The target is a BLUF domain-containing protein from Microbacteriaceae, and the sequence used here may be just one domain of it. The site is largely helical, with neighbouring loops and strands, and mixes hydrophobic side chains with charged ones, including several arginines.

Target sequence: MTRQDETVLVSILYMSRANVPFDDRDMQELLTAARLRNTALGVSGLLVAKGGRFMQLLEGPAWSVDDRFAAISRDARHGDVKSLVREDIDRRRFDGWAMAYRAL

The binder is a 126-residue nanobody with three variable loops, CDR1, CDR2 and CDR3.

Starting sequence: QVQLVESGGGLVQAGGSLRLSCAVSGRILRSSLMGWFRQAPGKEREFVATINGSGTDSLYADSVKGRFTISRDTAKNMVFLQMNSLKIEDTALYYCAVTDESGIYYIKSSKAYSYWGQGTQVTVSS

Residues are numbered sequentially along each chain, without an antibody numbering scheme. All structures and effects here are computed, and none has been confirmed by experiment. Each step mutates the current lead, the best design so far. At first that is the starting nanobody, which cannot be placed on the target with confidence.

## Step 1: positions 52 and 59

How would binding to the target shift if the binder took on p.Asn52Val/p.Leu59His? It would likely weaken. These CDR2 mutations exchange a polar amide for a branched hydrocarbon, and a hydrocarbon for a polar ring. Neither version docks convincingly, so no contacts explain the decline. The starting design stays.

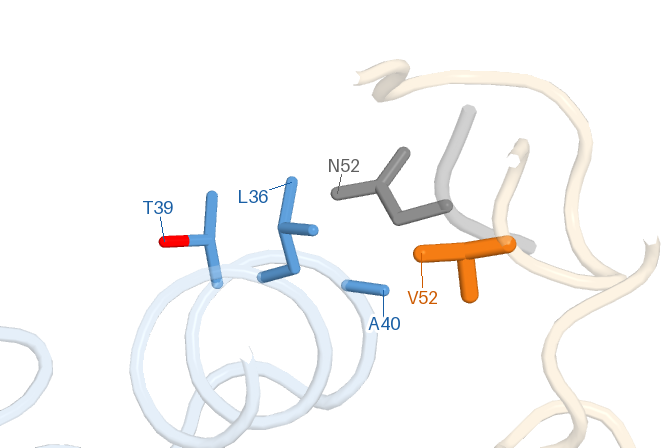
The p.Asn52Val mutation beside target Leu36, Thr39 and Ala40, with the old side chain gray, the new one orange and the target's residues blue. The close-ups each come from a single predicted structure, whose polar contacts are dashed; the text goes by what most predictions agree on, which may be fewer bonds.

## Step 2: position 31

Is the p.Ser31Arg variant a stronger binder? No, it is predicted to be weaker. A small CDR1 side chain becomes long and positive, which might sit poorly at an arginine-rich site. With the pose uncertain before and after, that is only a guess. The mutation is dropped.

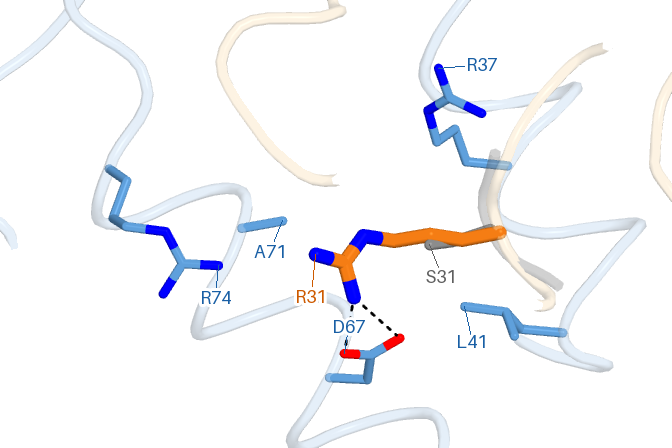
The p.Ser31Arg mutation with target Arg37, Leu41, Asp67, Ala71 and Arg74.

## Step 3: position 54

Good or bad for binding: p.Ser54Ile? Good, by prediction. The nanobody now settles into a credible pose, with its new CDR2 isoleucine resting against the target's Ala40. A hydrophobic side chain plausibly covers that alanine's methyl group better than a small, polar serine can. This variant becomes the current lead.

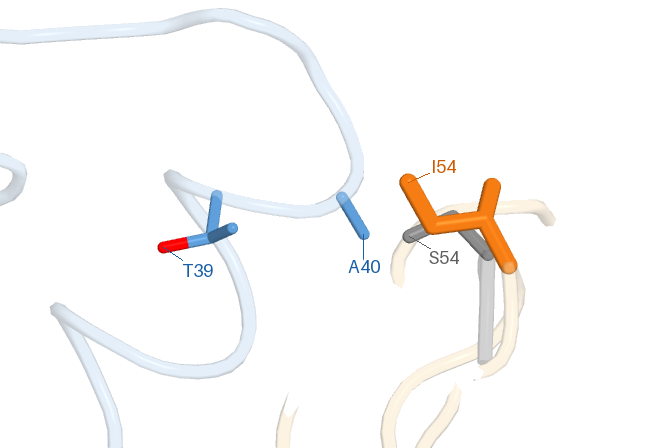
The p.Ser54Ile mutation with target Thr39 and Ala40.

## Step 4: position 107

How would binding shift with p.Ile107Phe? It would probably weaken. In the current lead, this CDR3 isoleucine lies against the target's Ala33; with phenylalanine, the pose becomes unreliable. A broad, rigid ring may not fit so close to the helix. Isoleucine stays.

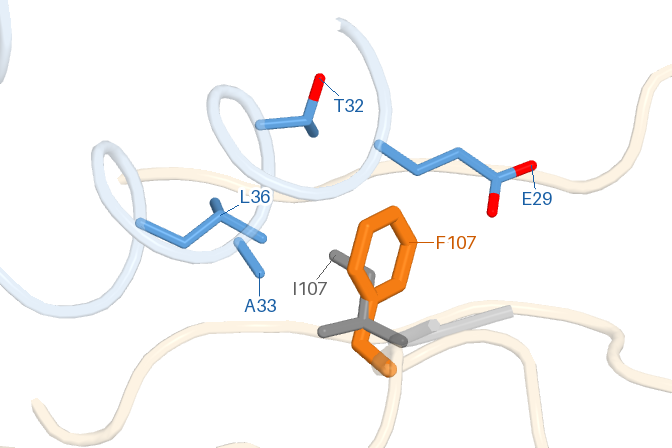
The p.Ile107Phe mutation with target Glu29, Thr32, Ala33 and Leu36.

## Step 5: positions 105 and 106

Is the p.Tyr105Trp/p.Tyr106Arg variant a stronger binder? Yes, it is modelled as stronger. In CDR3, Tyr105 leans on the target's Arg77 and hydrogen-bonds to it through the binder's backbone, whereas Trp105 finds no consistent partner. Next door, Tyr106 only grazes the target's Glu29, but Arg106 lies against it and forms salt bridges with both Glu29 and Asp26.

Matching a positive charge to this acidic patch is a plausible source of the gain, though the mutations are not tested separately. Both are carried forward.

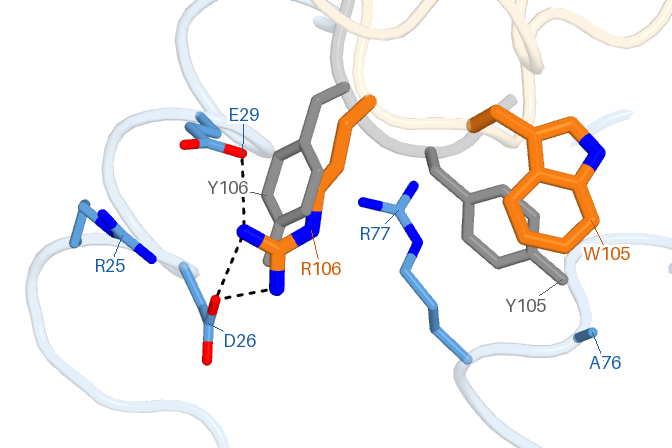
The p.Tyr105Trp/p.Tyr106Arg mutations with target Asp26, Glu29 and Arg77.

## Step 6: position 31

Good or bad for binding: p.Ser31Ala? Neither, as far as the prediction goes. Either residue touches the target's Leu41 and makes a backbone hydrogen bond to its Arg37, so the serine hydroxyl seems dispensable. A new hydrogen bond from binder Asp57 to target Thr39 brings no clear benefit. The current lead keeps serine.

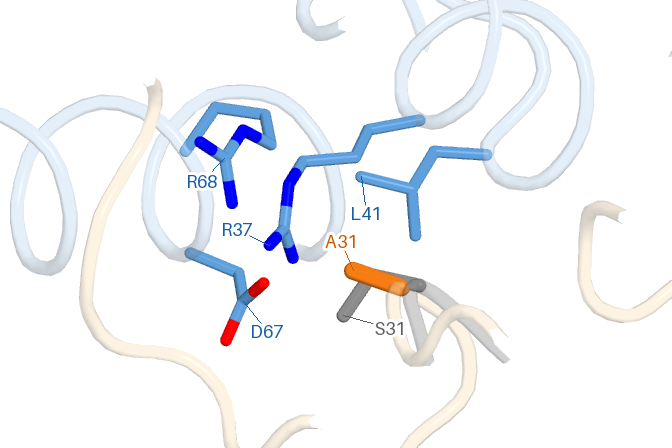
The p.Ser31Ala mutation with target Arg37, Leu41, Asp67 and Arg68.

## Step 7: positions 101 and 104

How would binding shift if the binder took on p.Glu101Asp/p.Ile104Val? It would probably strengthen. Each CDR3 side chain shortens by one carbon. Before, Glu101 forms a salt bridge with the target's Arg74, and Ile104 just brushes the target's Asp75 and Arg77. Afterwards, Asp101 and Val104 both use their backbones to hydrogen-bond with target Arg37.

The binder's Gly103 also gains a backbone bond to target Arg77, and its Trp105 reaches target Asp26. Shorter side chains may let the loop nestle closer, although the credit cannot be divided. The pair joins the current lead.

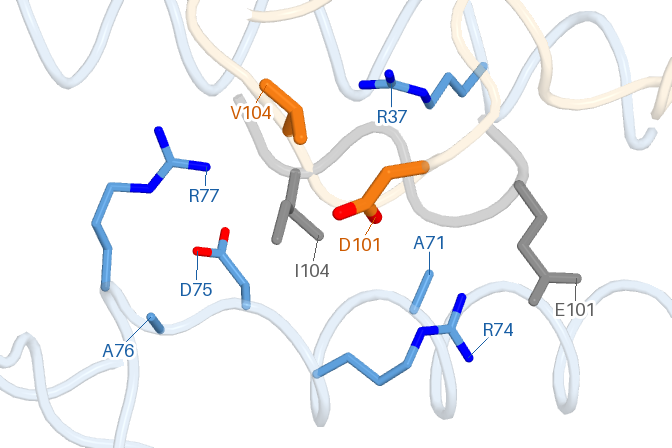
The p.Glu101Asp/p.Ile104Val mutations with target Arg37, Arg74, Asp75 and Arg77.

## Step 8: position 107

Is the p.Ile107Tyr variant a stronger binder? No, it is predicted to be far weaker. The isoleucine's contact with target Ala33 gives way to tyrosine contacts with target Glu29 and Thr32. Binder Leu59 picks up target Leu36, but binder Arg106 loses its salt bridge to Glu29. Both aromatic replacements fare poorly, suggesting that the space over Ala33 suits a more compact, aliphatic side chain. Ile107 remains.

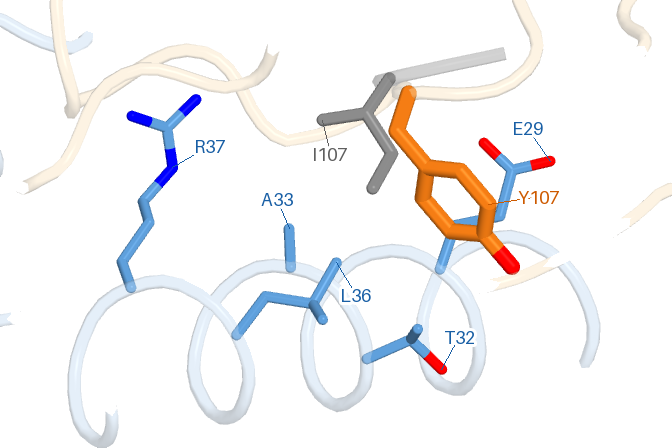
The p.Ile107Tyr mutation with target Glu29, Thr32, Ala33 and Leu36.

## Step 9: positions 59 and 105

Good or bad for binding: p.Leu59Phe/p.Trp105Arg? Bad, according to the prediction. Phe59 meets the target's Thr32 just as leucine does. Trp105, however, now lies among the target's Phe22, Asp26, Glu29, Leu30 and Arg77. Arginine trades those contacts for a salt bridge to target Asp75, bringing its charge near target Arg37 and Arg77.

Binder Gly103 loses its bond to Arg77, while binder Ile107 and Lys108 gain contacts with target Thr32 and Glu29, respectively. Lost ring contacts and charge repulsion could explain the decline, though Phe59 may contribute. Neither mutation is kept.

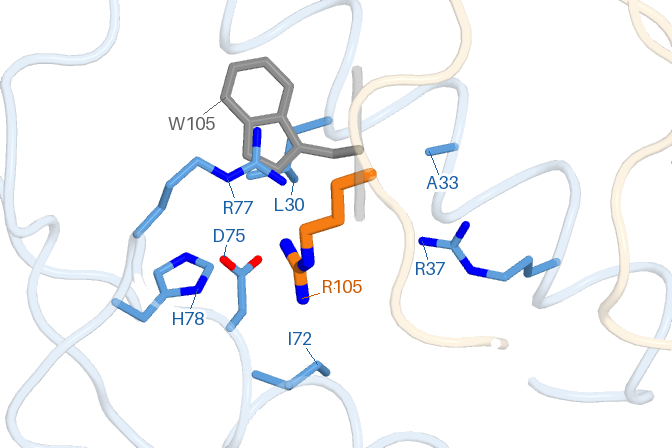
The p.Trp105Arg mutation with target Leu30, Arg37, Asp75 and Arg77.

## Step 10: positions 30 and 52

How would binding shift with p.Arg30His/p.Asn52Trp? It would likely weaken sharply. In CDR1, Arg30 hydrogen-bonds to the backbone of target Ala40 and leans on target Trp63. Asn52 bonds to the backbone of target Leu36 while touching Leu36 and Ala40. The variant has no dependable pose. Histidine may lack the reach and tryptophan may be too bulky, but either could be responsible. The current lead stands.

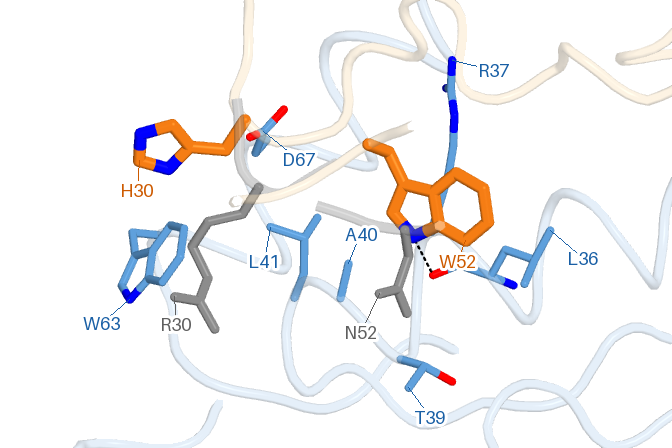
The p.Arg30His/p.Asn52Trp mutations with target Leu36, Ala40 and Trp63.

## Step 11: position 31

Is the p.Ser31Ala variant of the present lead a stronger binder? No, it is expected to bind about as well. The backbone bond to target Arg37 and the contact with target Leu41 both survive, again suggesting that neither needs the hydroxyl. Serine is retained.

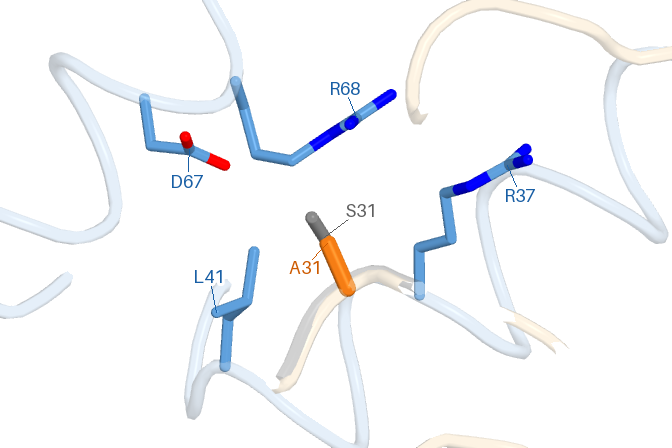
The p.Ser31Ala mutation near target Arg37, Leu41, Asp67 and Arg68.

## Step 12: position 105

Good or bad for binding: p.Trp105Ser? Bad, in the computed comparison. Serine gives up the ring's broad contact, including that with target Phe22 and Leu30, and only skims target Ala33 and Arg77. The surrounding loop suffers too: binder Ser102 loses backbone bonds to target Arg37 and Arg68, and Gly103 loses its bond to Arg77, although Asp101 gains one to target Arg74.

This single mutation shows that tryptophan matters here, probably by both covering hydrophobic surface and bracing CDR3. It stays.

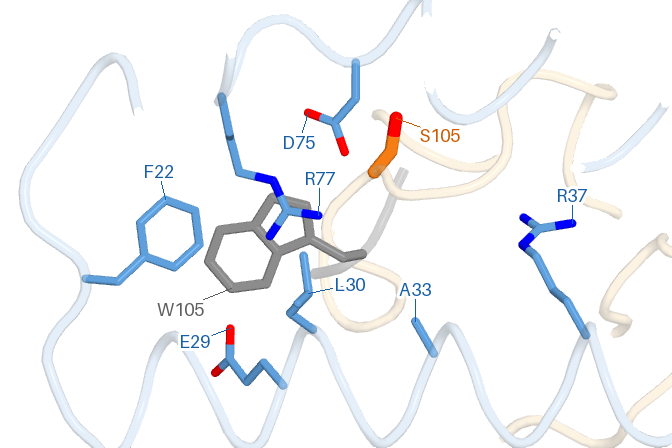
The p.Trp105Ser mutation with target Phe22, Leu30, Ala33 and Arg77.

## Step 13: position 50

How would binding shift if the binder took on p.Thr50Pro? It would probably not shift. This CDR2 threonine has only a glancing contact with target Leu36, and proline has no lasting one. Binder Ile107 and Lys108 gain backbone bonds to target Glu29, while the Gly103 bond to target Arg77 and the Arg106 salt bridge to Glu29 disappear. These changes may cancel out. Proline is not adopted.

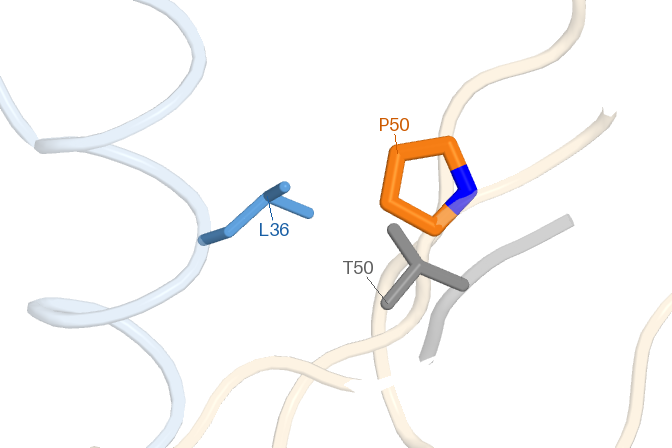
The p.Thr50Pro mutation with target Leu36.

## Step 14: positions 33 and 52

Is the p.Leu33Ile/p.Asn52Tyr variant a stronger binder? No, it is modelled as much weaker. In the current lead, CDR1's Leu33 rests against target Leu36 and Arg37, and Asn52 bonds to the backbone of Leu36. The variant cannot be placed reliably. Every replacement of Asn52 has accompanied a decline, hinting that its small amide suits this helix, but each has come with a second mutation. The pair is discarded.

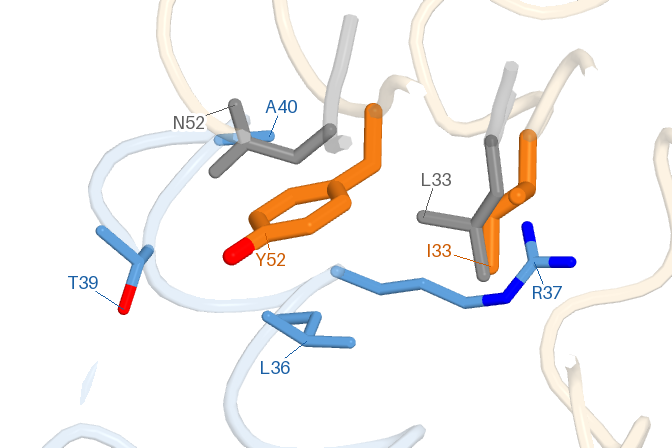
The p.Leu33Ile/p.Asn52Tyr mutations with target Leu36, Arg37, Thr39 and Ala40.

## Step 15: positions 59 and 103

Good or bad for binding: p.Leu59Arg/p.Gly103Lys? Very bad, by prediction. Beforehand, Leu59 touches target Thr32 and Gly103 makes a backbone bond to target Arg77; afterwards, no trustworthy pose remains. Lysine could crowd the loop or repel Arg77, and arginine could spoil a nonpolar contact. The two effects cannot be separated, and neither mutation goes forward.

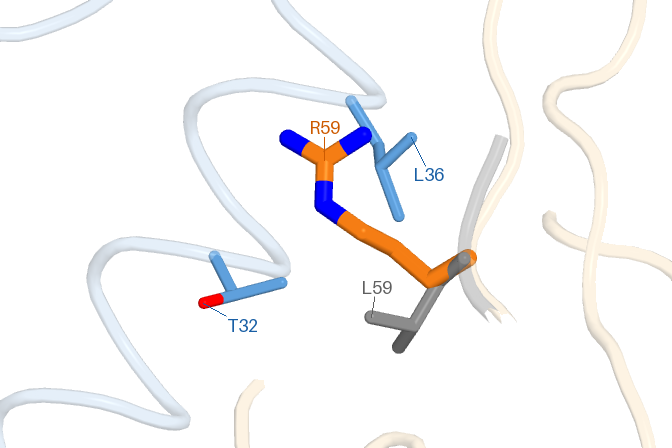
The p.Leu59Arg mutation with target Thr32 and Leu36.

## Step 16: positions 53 and 108

How would binding shift with p.Gly53Ser/p.Lys108Tyr? It would probably strengthen. Position 53 in CDR2 makes only slight contact with target Ala40, whether glycine or serine. In CDR3, Lys108 has no regular partner, whereas Tyr108 lies against target Glu29 and bonds to it through the binder's backbone.

Binder Ile107 adds its own backbone bond to Glu29, and binder Arg30 closes on Ala40. The tyrosine may steady this end of CDR3, though the serine could also help. Both enter the current lead.

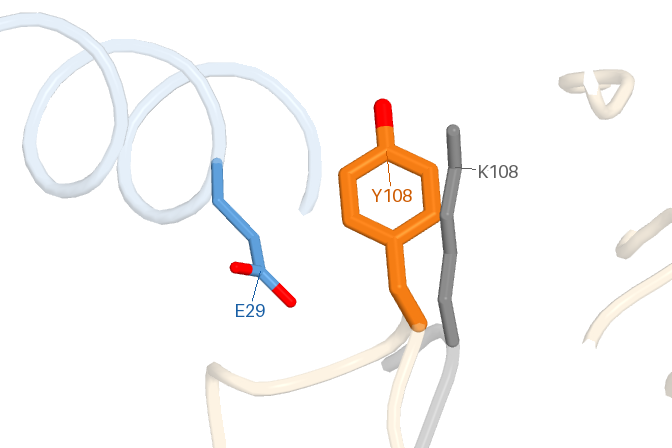
The p.Lys108Tyr mutation with target Glu29.

## Step 17: position 33

Is the p.Leu33Ile variant a stronger binder? No, it is predicted to bind about as well. Isoleucine keeps leucine's contacts with target Leu36 and Arg37 and adds target Ala33. Binder Ile107 gains target Thr32, but binder Ser31 leaves target Leu41, and Asp101 loses a salt bridge that the current lead makes to target Arg74.

This tolerance points toward Tyr52 as the problem in step 14, although the lead has changed since then. Leucine stays.

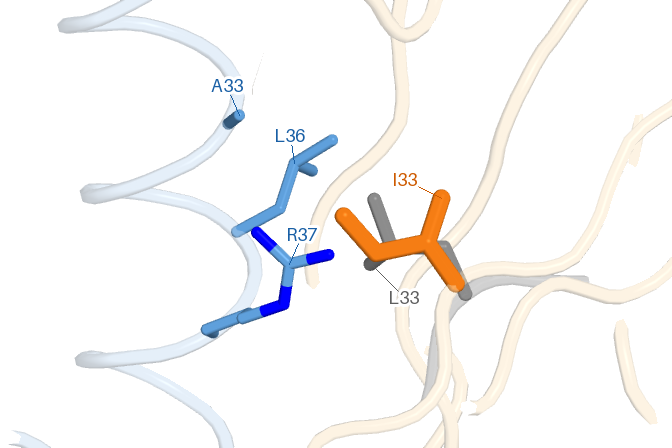
The p.Leu33Ile mutation with target Ala33, Leu36 and Arg37.

## Step 18: position 31

Good or bad for binding: p.Ser31Ala on this lead? Good, the prediction says. Alanine keeps the backbone bond to target Arg37 but no longer touches target Leu41. Binder Asp101 gains a salt bridge to target Arg68, despite approaching the like-charged Asp67, and binder Val104 meets target Ala71. Binder Asn52 stops leaning on target Leu36, and Trp105 moves off target Asp26 and Glu29.

Alanine's own contacts do not explain the gain. A mutation that was twice neutral may now let the loops settle differently, so its value seems to depend on the surrounding sequence. It is kept.

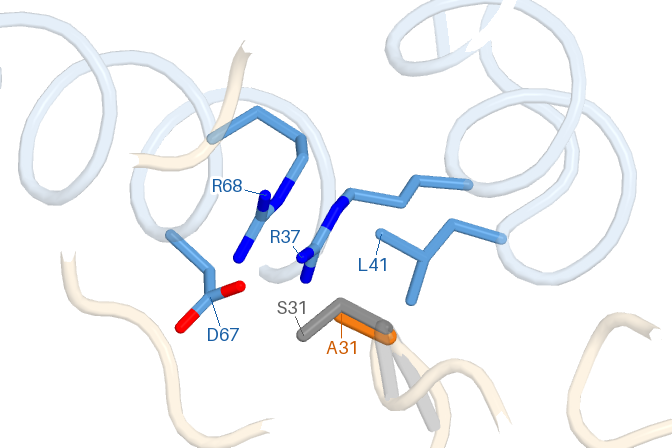
The p.Ser31Ala mutation alongside target Arg37, Leu41, Asp67 and Arg68.

## What this target favors

The best design carries p.Ser31Ala/p.Gly53Ser/p.Ser54Ile/p.Glu101Asp/p.Ile104Val/p.Tyr105Trp/p.Tyr106Arg/p.Lys108Tyr. It is predicted to bind far better than the start, with moderate confidence in its interface.

Final sequence: QVQLVESGGGLVQAGGSLRLSCAVSGRILRASLMGWFRQAPGKEREFVATINSIGTDSLYADSVKGRFTISRDTAKNMVFLQMNSLKIEDTALYYCAVTDDSGVWRIYSSKAYSYWGQGTQVTVSS

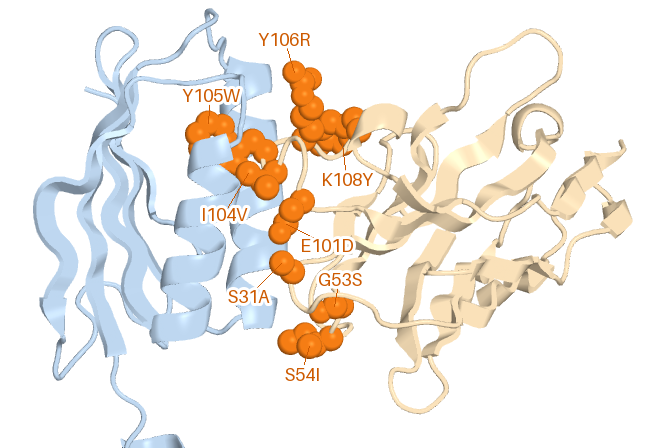
The final complex, with the target pale blue, the binder pale orange and side chains that differ from the start as orange spheres.

Along the target's helix from Glu29 to Leu41, the predictions favor aliphatic side chains: the binder's Ile54 on Ala40, Leu33 or isoleucine on Leu36 and Arg37, Leu59 on Thr32, and Ile107 on Ala33. Hydrogen bonds complete the fit. Binder Arg30 and Asn52 reach the helix backbone, a small residue at 31 offers its own backbone to target Arg37, and the backbones of Ile107 and Tyr108 hold target Glu29.

In CDR3, they favor a large ring at 105, where tryptophan ends up among target Phe22, Leu30, Phe54, Ile72, Asp75 and His78. Compact Val104 sits against target Ala71 and Ile72, and the short acid Asp101 pairs with target Arg37 and Arg68. The case for Arg106 is less secure, since it finishes near target Arg77 without its earlier salt bridges.

The predictions argue against aromatic rings at binder position 107, serine at 105 and arginine at 31. More tentatively, because these mutations come in pairs, they disfavor replacing Asn52 or Arg30, or putting positive charge at 59, 103 or 105.